Target, an acyl carrier protein from Actinomycetes: MATENTEPDKADTGPGTDPPPRPPQSHEEKVIAGIWAELLGVPDPPADVSFFQLGGYSLSLMRVGARLQEHFGLVVPIPDLFENVTVEAQAALVEKLFDQQLTELGE

Starting binder, a nanobody (VHH): QVQLQESGGGLEQPGGSLRLSCATSGVGIRVIIQGWYRQAPGKQRELVATFPRLGPPEYADFVEGRFTISRDNAKNTVYLQMNGLRPEDTAVYYCHAKVVRKEDYGQYDYWGQGTQVTVSS

In silico complex, binder last:
Amino acid sequence: MATENTEPDKADTGPGTDPPPRPPQSHEEKVIAGIWAELLGVPDPPADVSFFQLGGYSLSLMRVGARLQEHFGLVVPIPDLFENVTVEAQAALVEKLFDQQLTELGE
Amino acid sequence: QVQLQESGGGLEQPGGSLRLSCATSGVGIRVIIQGWYRQAPGKQRELVATFPRLGPPEYADFVEGRFTISRDNAKNTVYLQMNGLRPEDTAVYYCHAKVVRKEDYGQYDYWGQGTQVTVSS
């Protein structure tokens, strides 16, 4: 080929063939993934796949929110819940809320 | 270390009142449930009242409206107002806290050392 563009043709096919979904790694991710597995009936949910892609819907996401509040003792605002729809995003949300609400209670 | 310290027990007459308190202290914890249990000599520890951080209190049936659990979340302190005391309420009362620890986000149960409540006949 006369054009020596180093762009890969097939070996680096786009996101549709990219690596398998990431498993949960942090403690908070593992707790959250356990909650998702129970509510969705999906074992070992990946940390980077949308709740809705795994068969969730709005009511089941609100049930996840209730379980997050019960487990962590946190108030989880509904807009934040709907803006953070992967295990990894919810873990980051929980960590942030835990730190904010820990400080507010003098802990 | 997480520590629970009960106070407010003592000797009372039937029909009298006592108020128990329990402060939970510790670094990097969030208290998610607080409660009171009791244990009379020769008996198993039994639930008296529990108060989840996000939810209403619940009471054992034997309380029959005589006791009220309340809390001050800013101080991680739970209270038990005990009215209409009866001799069968005589027991050691233990504070319980379920907490989430920041280091692993796991749930852990902690217990106080207990405070004696004695209701004489």

The site comprises target helix residues H27, E28, Q69 to F72 and a face running from V94 to L105, plus loop residues G73 to V75 and E107. At the start, the binder's CDR1 and CDR2 loops meet the target around G73, while CDR3 covers F72 and F98 and reaches H27, H71 and D99. Numbering is sequential along each chain and follows no antibody scheme.

Every structure and outcome here reflects how a computer model sees the interface, with nothing measured in a lab. Each round mutates the current lead, and only improvements carry forward.

## Round 1

What does V31I+I32Y do in CDR1?

Prediction: The variant underperforms badly in silico, with no reliable placement on the target. Binder I32 had rested against target G73, while V31 only grazed target E107. Tyrosine may be too large to sit so near the target backbone, though the mutations are not separated here.

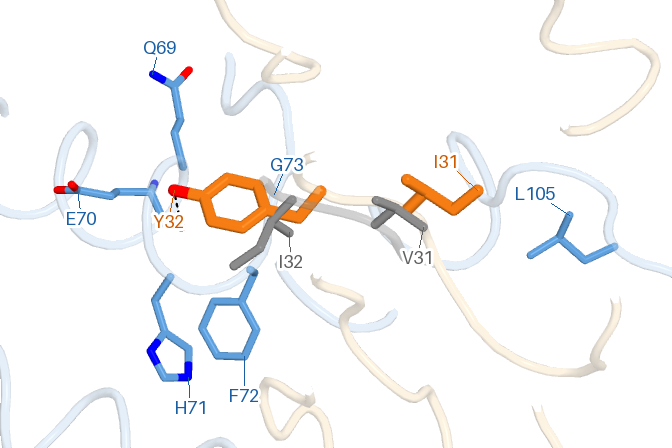
V31I+I32Y beside target Q69 to G73 and L105, with old side chains gray, new ones orange and target residues blue. Only one of the repeated predictions is pictured each time, with dashes for its possible hydrogen bonds; the discussion ignores those that don't recur across predictions.

## Round 2

How does Y105M+G106R fare in CDR3?

Prediction: Binding is modelled as stronger, making this the current lead. M105 keeps the tyrosine's packing against target E28, F72 and F98, though not its backbone hydrogen bond to H71. R106 lies against target H27 and hydrogen-bonds to it, where glycine had no lasting contact. That gain may outweigh packing lost by binder R30, L54 and D104.

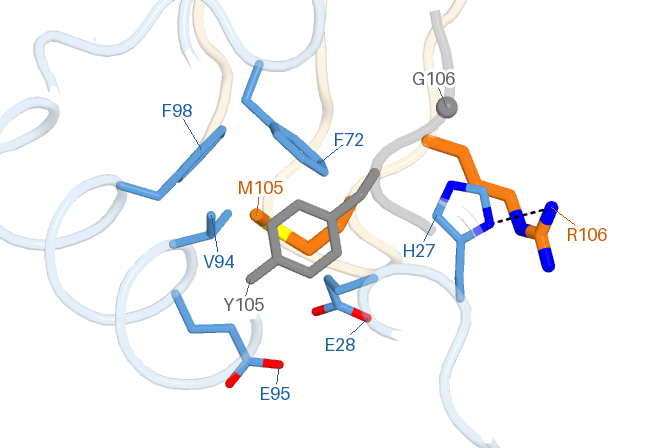
Y105M+G106R with target H27, E28, F72, V94, E95 and F98.

## Round 3

What follows from V31I+R106G, in CDR1 and CDR3?

Prediction: Predicted binding is weaker. Glycine gives up the hydrogen bond and packing with target H27, the likely cause, while I31 loses only a faint contact with target E107. Since this variant still docks with V31I, I32Y becomes the main suspect in round 1.

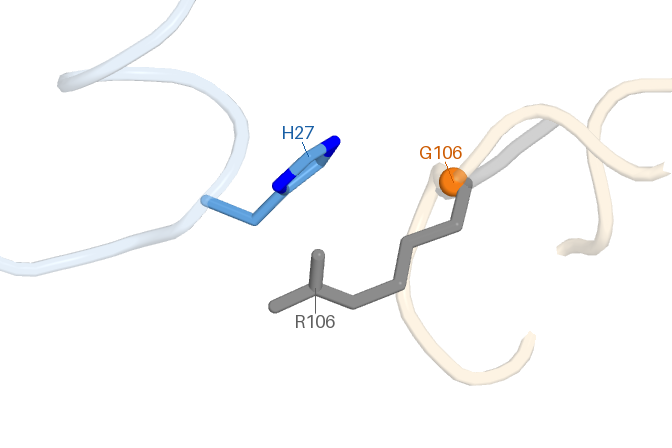
R106G beside target H27.

## Round 4

How does CDR3 respond to V100E+R106V?

Prediction: Expected binding is much weaker, and no dependable complex emerges. Binder V100 had sat against target F72 and F98, where burying a carboxylate is probably costly. Valine at 106 also cannot make arginine's hydrogen bond to target H27, so both mutations may contribute.

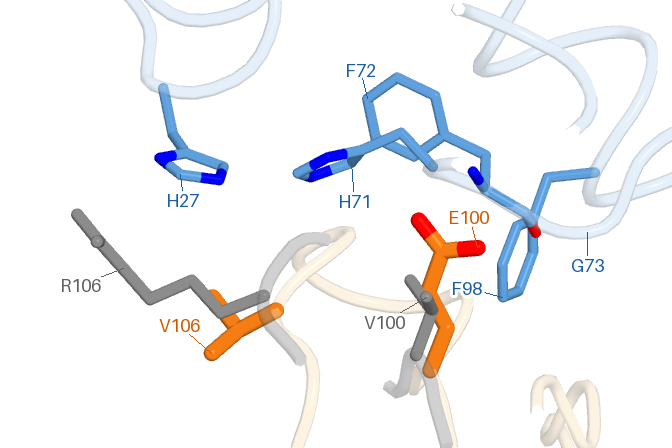
V100E+R106V laid onto the earlier pose, with target H27, H71, F72, G73 and F98.

## Round 5

What is the effect of R53Q in CDR2?

Prediction: Predicted binding is essentially unchanged, and R53 stays. This arginine forms a salt bridge with target E107 in the starting design, but only brushes G73 and L105 in the current lead. Glutamine makes no lasting contact, and apparently little is lost.

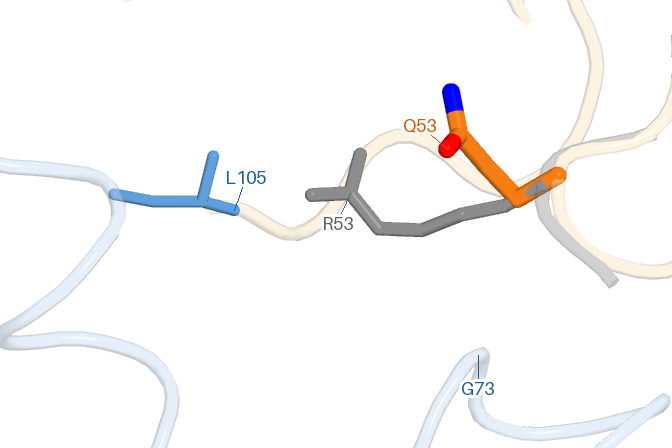
R53Q near target G73 and L105.

## Round 6

What happens with G28D in CDR1?

Prediction: Computed binding is far weaker, and the binder's position becomes uncertain. The glycine had lightly touched target F98, L102 and E107. Aspartate may be repelled by E107 and is a poor partner for the two hydrophobic residues.

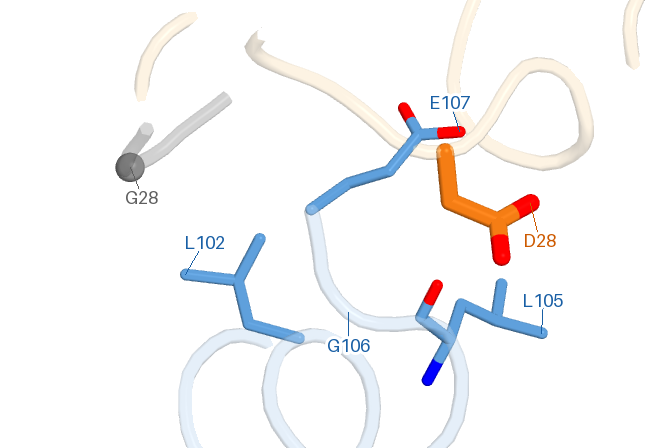
G28D laid onto the earlier pose, with target L102, L105, G106 and E107.

## Round 7

How does Q107Y in CDR3 compare?

Prediction: It underperforms by a wide margin in silico and cannot be docked with confidence. Binder Q107 had nestled against target H71 and hydrogen-bonded to its backbone. A bulky, rigid tyrosine probably cannot reproduce the amide's geometry.

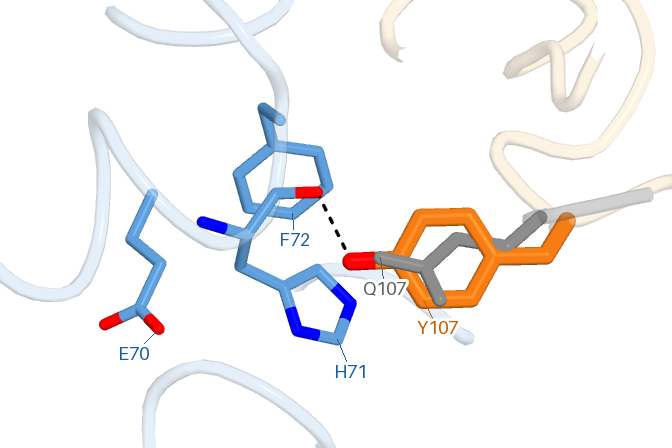
Q107Y beside target E70, H71 and F72.

## Round 8

What does D104I do in CDR3?

Prediction: Modelled binding is much weaker, with no well-defined binding mode. The aspartate had only skimmed target H27, so the contacts do not explain the result. It may instead help shape the loop.

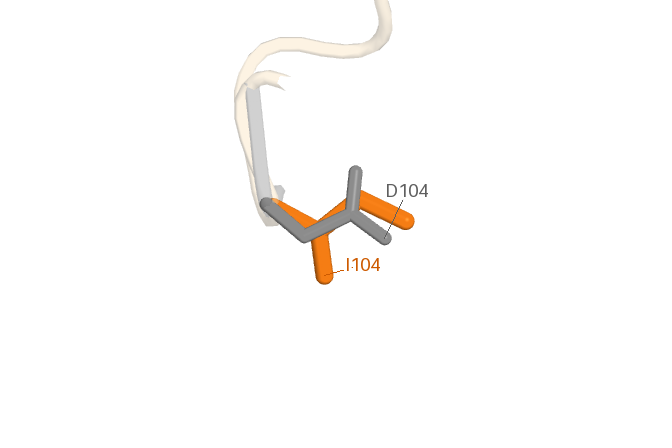
D104I, with no target residue close enough to be drawn.

## Round 9

Where does I29T in CDR1 leave the design?

Prediction: It performs about equally in silico, and I29 is retained. Isoleucine has marginal contact with target F98, L102 and E107, and the smaller, polar threonine still grazes the first two. This side chain seems to contribute little to the interface.

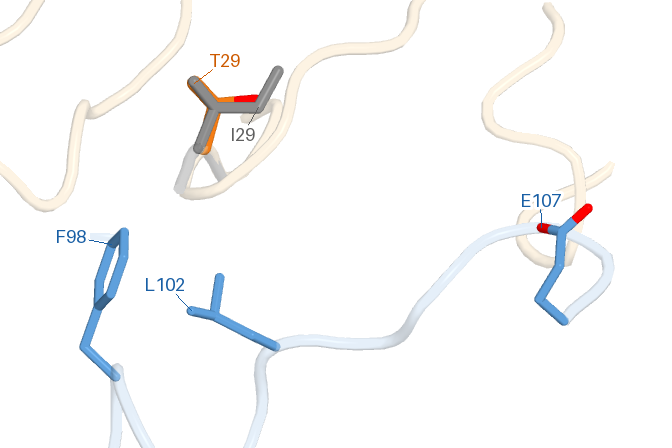
I29T near target F98, L102 and E107.

## Round 10

What comes of V100A in CDR3?

Prediction: Predicted binding is far weaker. Valine had packed against target F72 and F98, whereas alanine hardly reaches F98. The binder shifts, and its I32 loses its packing against target G73. This single mutation suggests that valine's hydrophobic bulk anchors the wider interface.

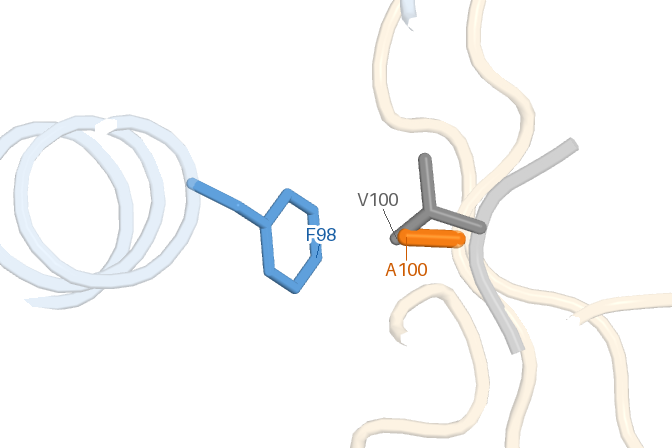
V100A beside target F98, with the old binder laid onto the new pose.

## Round 11

How does CDR1 respond to I29L+R30Y?

Prediction: The pair strongly underperforms in silico. R30 had hydrogen-bonded to the backbones of target G73 and Q101. Y30 keeps only the G73 bond and trades packing on G73 for Q101, L102 and L105. L29 remains peripheral, while binder L54 moves from target Q69 to L74 and V75. The ring may fit awkwardly, but the contacts give no clear explanation and neither mutation is isolated.

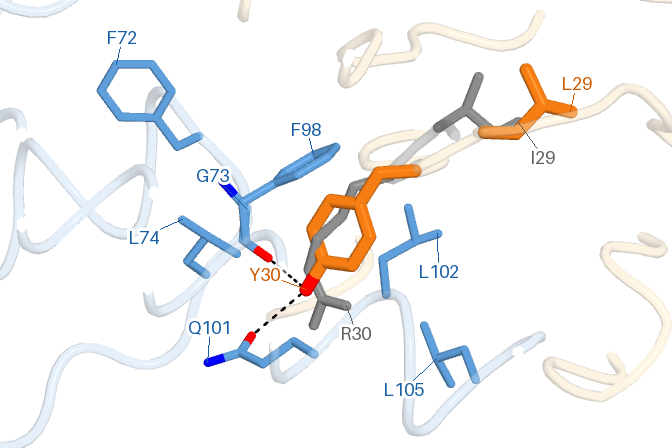
I29L+R30Y with target F72 to L74, F98, Q101, L102 and L105.

## Round 12

What is the effect of L54I+R101P, in CDR2 and CDR3?

Prediction: Computed binding is weaker. Position 54 exchanges target Q69 for G73, L74 and V75, and position 101 loses a slight contact with target F98. The binder shifts and gains contacts with target H27, H71 and F72, but V100 leaves both phenylalanines and R106 loses its hydrogen bond to H27. Proline's constrained backbone may distort CDR3, although L54I could also contribute.

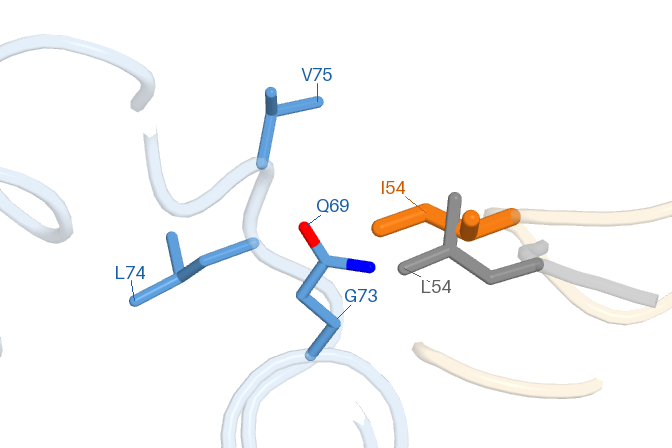
L54I with target Q69, G73, L74 and V75.

## Round 13

How does R30H+M105N fare, in CDR1 and CDR3?

Prediction: Binding is expected to be much weaker, and the model finds no convincing arrangement. Histidine may be too short for arginine's hydrogen bonds to target G73 and Q101. Polar asparagine is also a poor substitute for methionine against target F72 and F98. Either could be responsible.

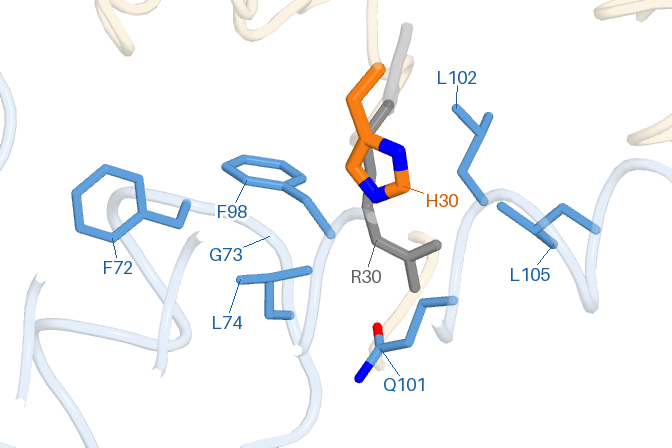
R30H with target F72 to L74, F98, Q101, L102 and L105.

## Round 14

What happens with G28R+L54Y, in CDR1 and CDR2?

Prediction: The variant outperforms the current lead in silico and replaces it. Y54 keeps leucine's contact with target Q69 and extends across G73, L74 and V75. R28, like the glycine, only brushes target F98, L102 and E107. The ring's broader coverage is a plausible cause, though a positive charge near E107 may help too.

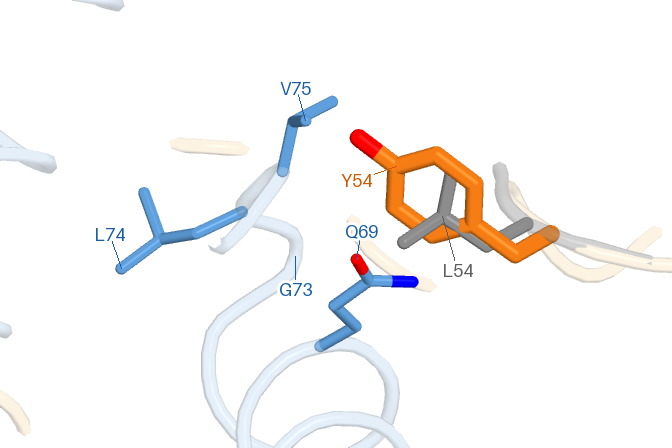
L54Y with target Q69, G73, L74 and V75.

## Round 15

How does K102H in CDR3 compare?

Prediction: Modelled binding is weaker. Lysine forms salt bridges with target E95 and D99 while lying against F98. Histidine keeps F98 and adds L102, but offers just a hydrogen bond to D99 in place of the bridges. Being shorter and mostly neutral, it probably suits this acidic patch less well.

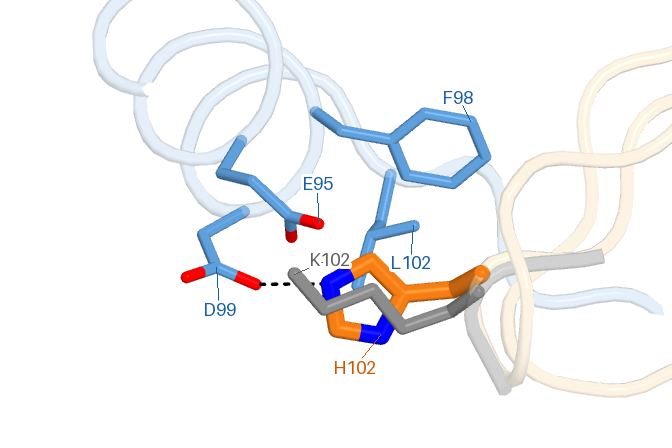
K102H with target E95, F98, D99 and L102.

## Round 16

What comes of R30I in CDR1?

Prediction: Predicted binding is stronger, and R30I joins the current lead. Isoleucine gives up the hydrogen bonds to the target backbone, keeps the packing against G73 and F98, and extends it to Q101 and L102. Binder K102 also gains contact with target L102. A compact hydrophobic side chain appears to be worth more here than those bonds.

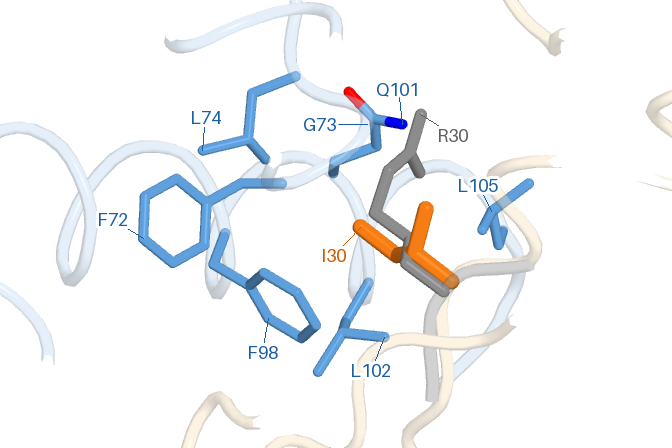
R30I with target F72 to L74, F98, Q101, L102 and L105.

## Round 17

What does R53Y do in CDR2?

Prediction: It underperforms in silico. In the current lead, R53 now rests against target G73, and tyrosine holds no stable contact. Losing that packing may explain why this mutation has a cost, while R53Q, made when the contact was faint, has little.

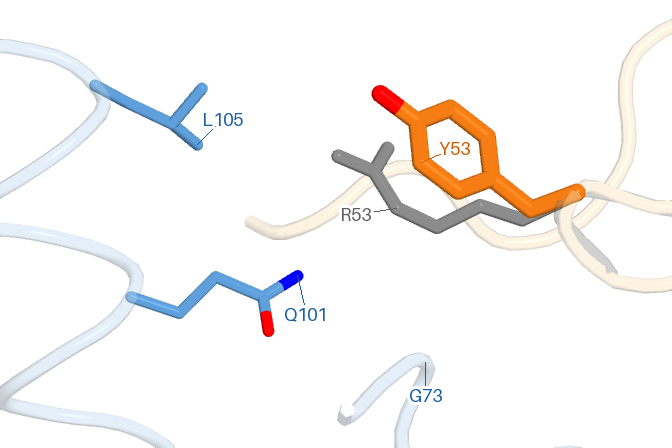
R53Y near target G73, Q101 and L105.

## The resulting design

The best design carries G28R+R30I+L54Y+Y105M+G106R. It far outperforms the start in silico, and its interface is predicted with confidence.

Final sequence: QVQLQESGGGLEQPGGSLRLSCATSGVRIIVIIQGWYRQAPGKQRELVATFPRYGPPEYADFVEGRFTISRDNAKNTVYLQMNGLRPEDTAVYYCHAKVVRKEDMRQYDYWGQGTQVTVSS

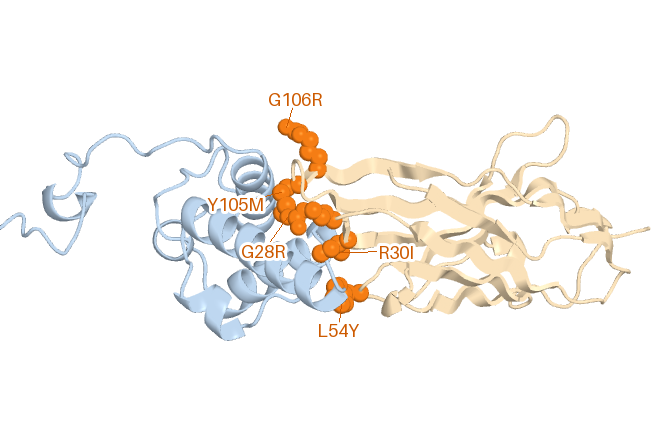
The whole final complex, with the target pale blue, the binder pale orange and side chains that differ from the start as orange spheres.

The predictions favor hydrophobic cover for target F72, F98 and L102, supplied by binder I30, V100 and M105. Along the target's G73 to V75 loop, they favor a broad aromatic at binder position 54, with I32 and R53 against G73.

Around this core, they favor matched polar partners: binder K102 for target E95 and D99, R106 for target H27, and the Q107 amide for the backbone of target H71. Binder R28 ends up against target L102, with a backbone hydrogen bond to E107.

On the binder, the predictions argue against shrinking V100, placing aspartate at 28, histidine at 102 or isoleucine at 104, and using tyrosine at 53 or 107. Paired mutations also cast doubt, less directly, on rings at 30 or 32, glutamate at 100, proline at 101, asparagine at 105 and the loss of arginine at 106.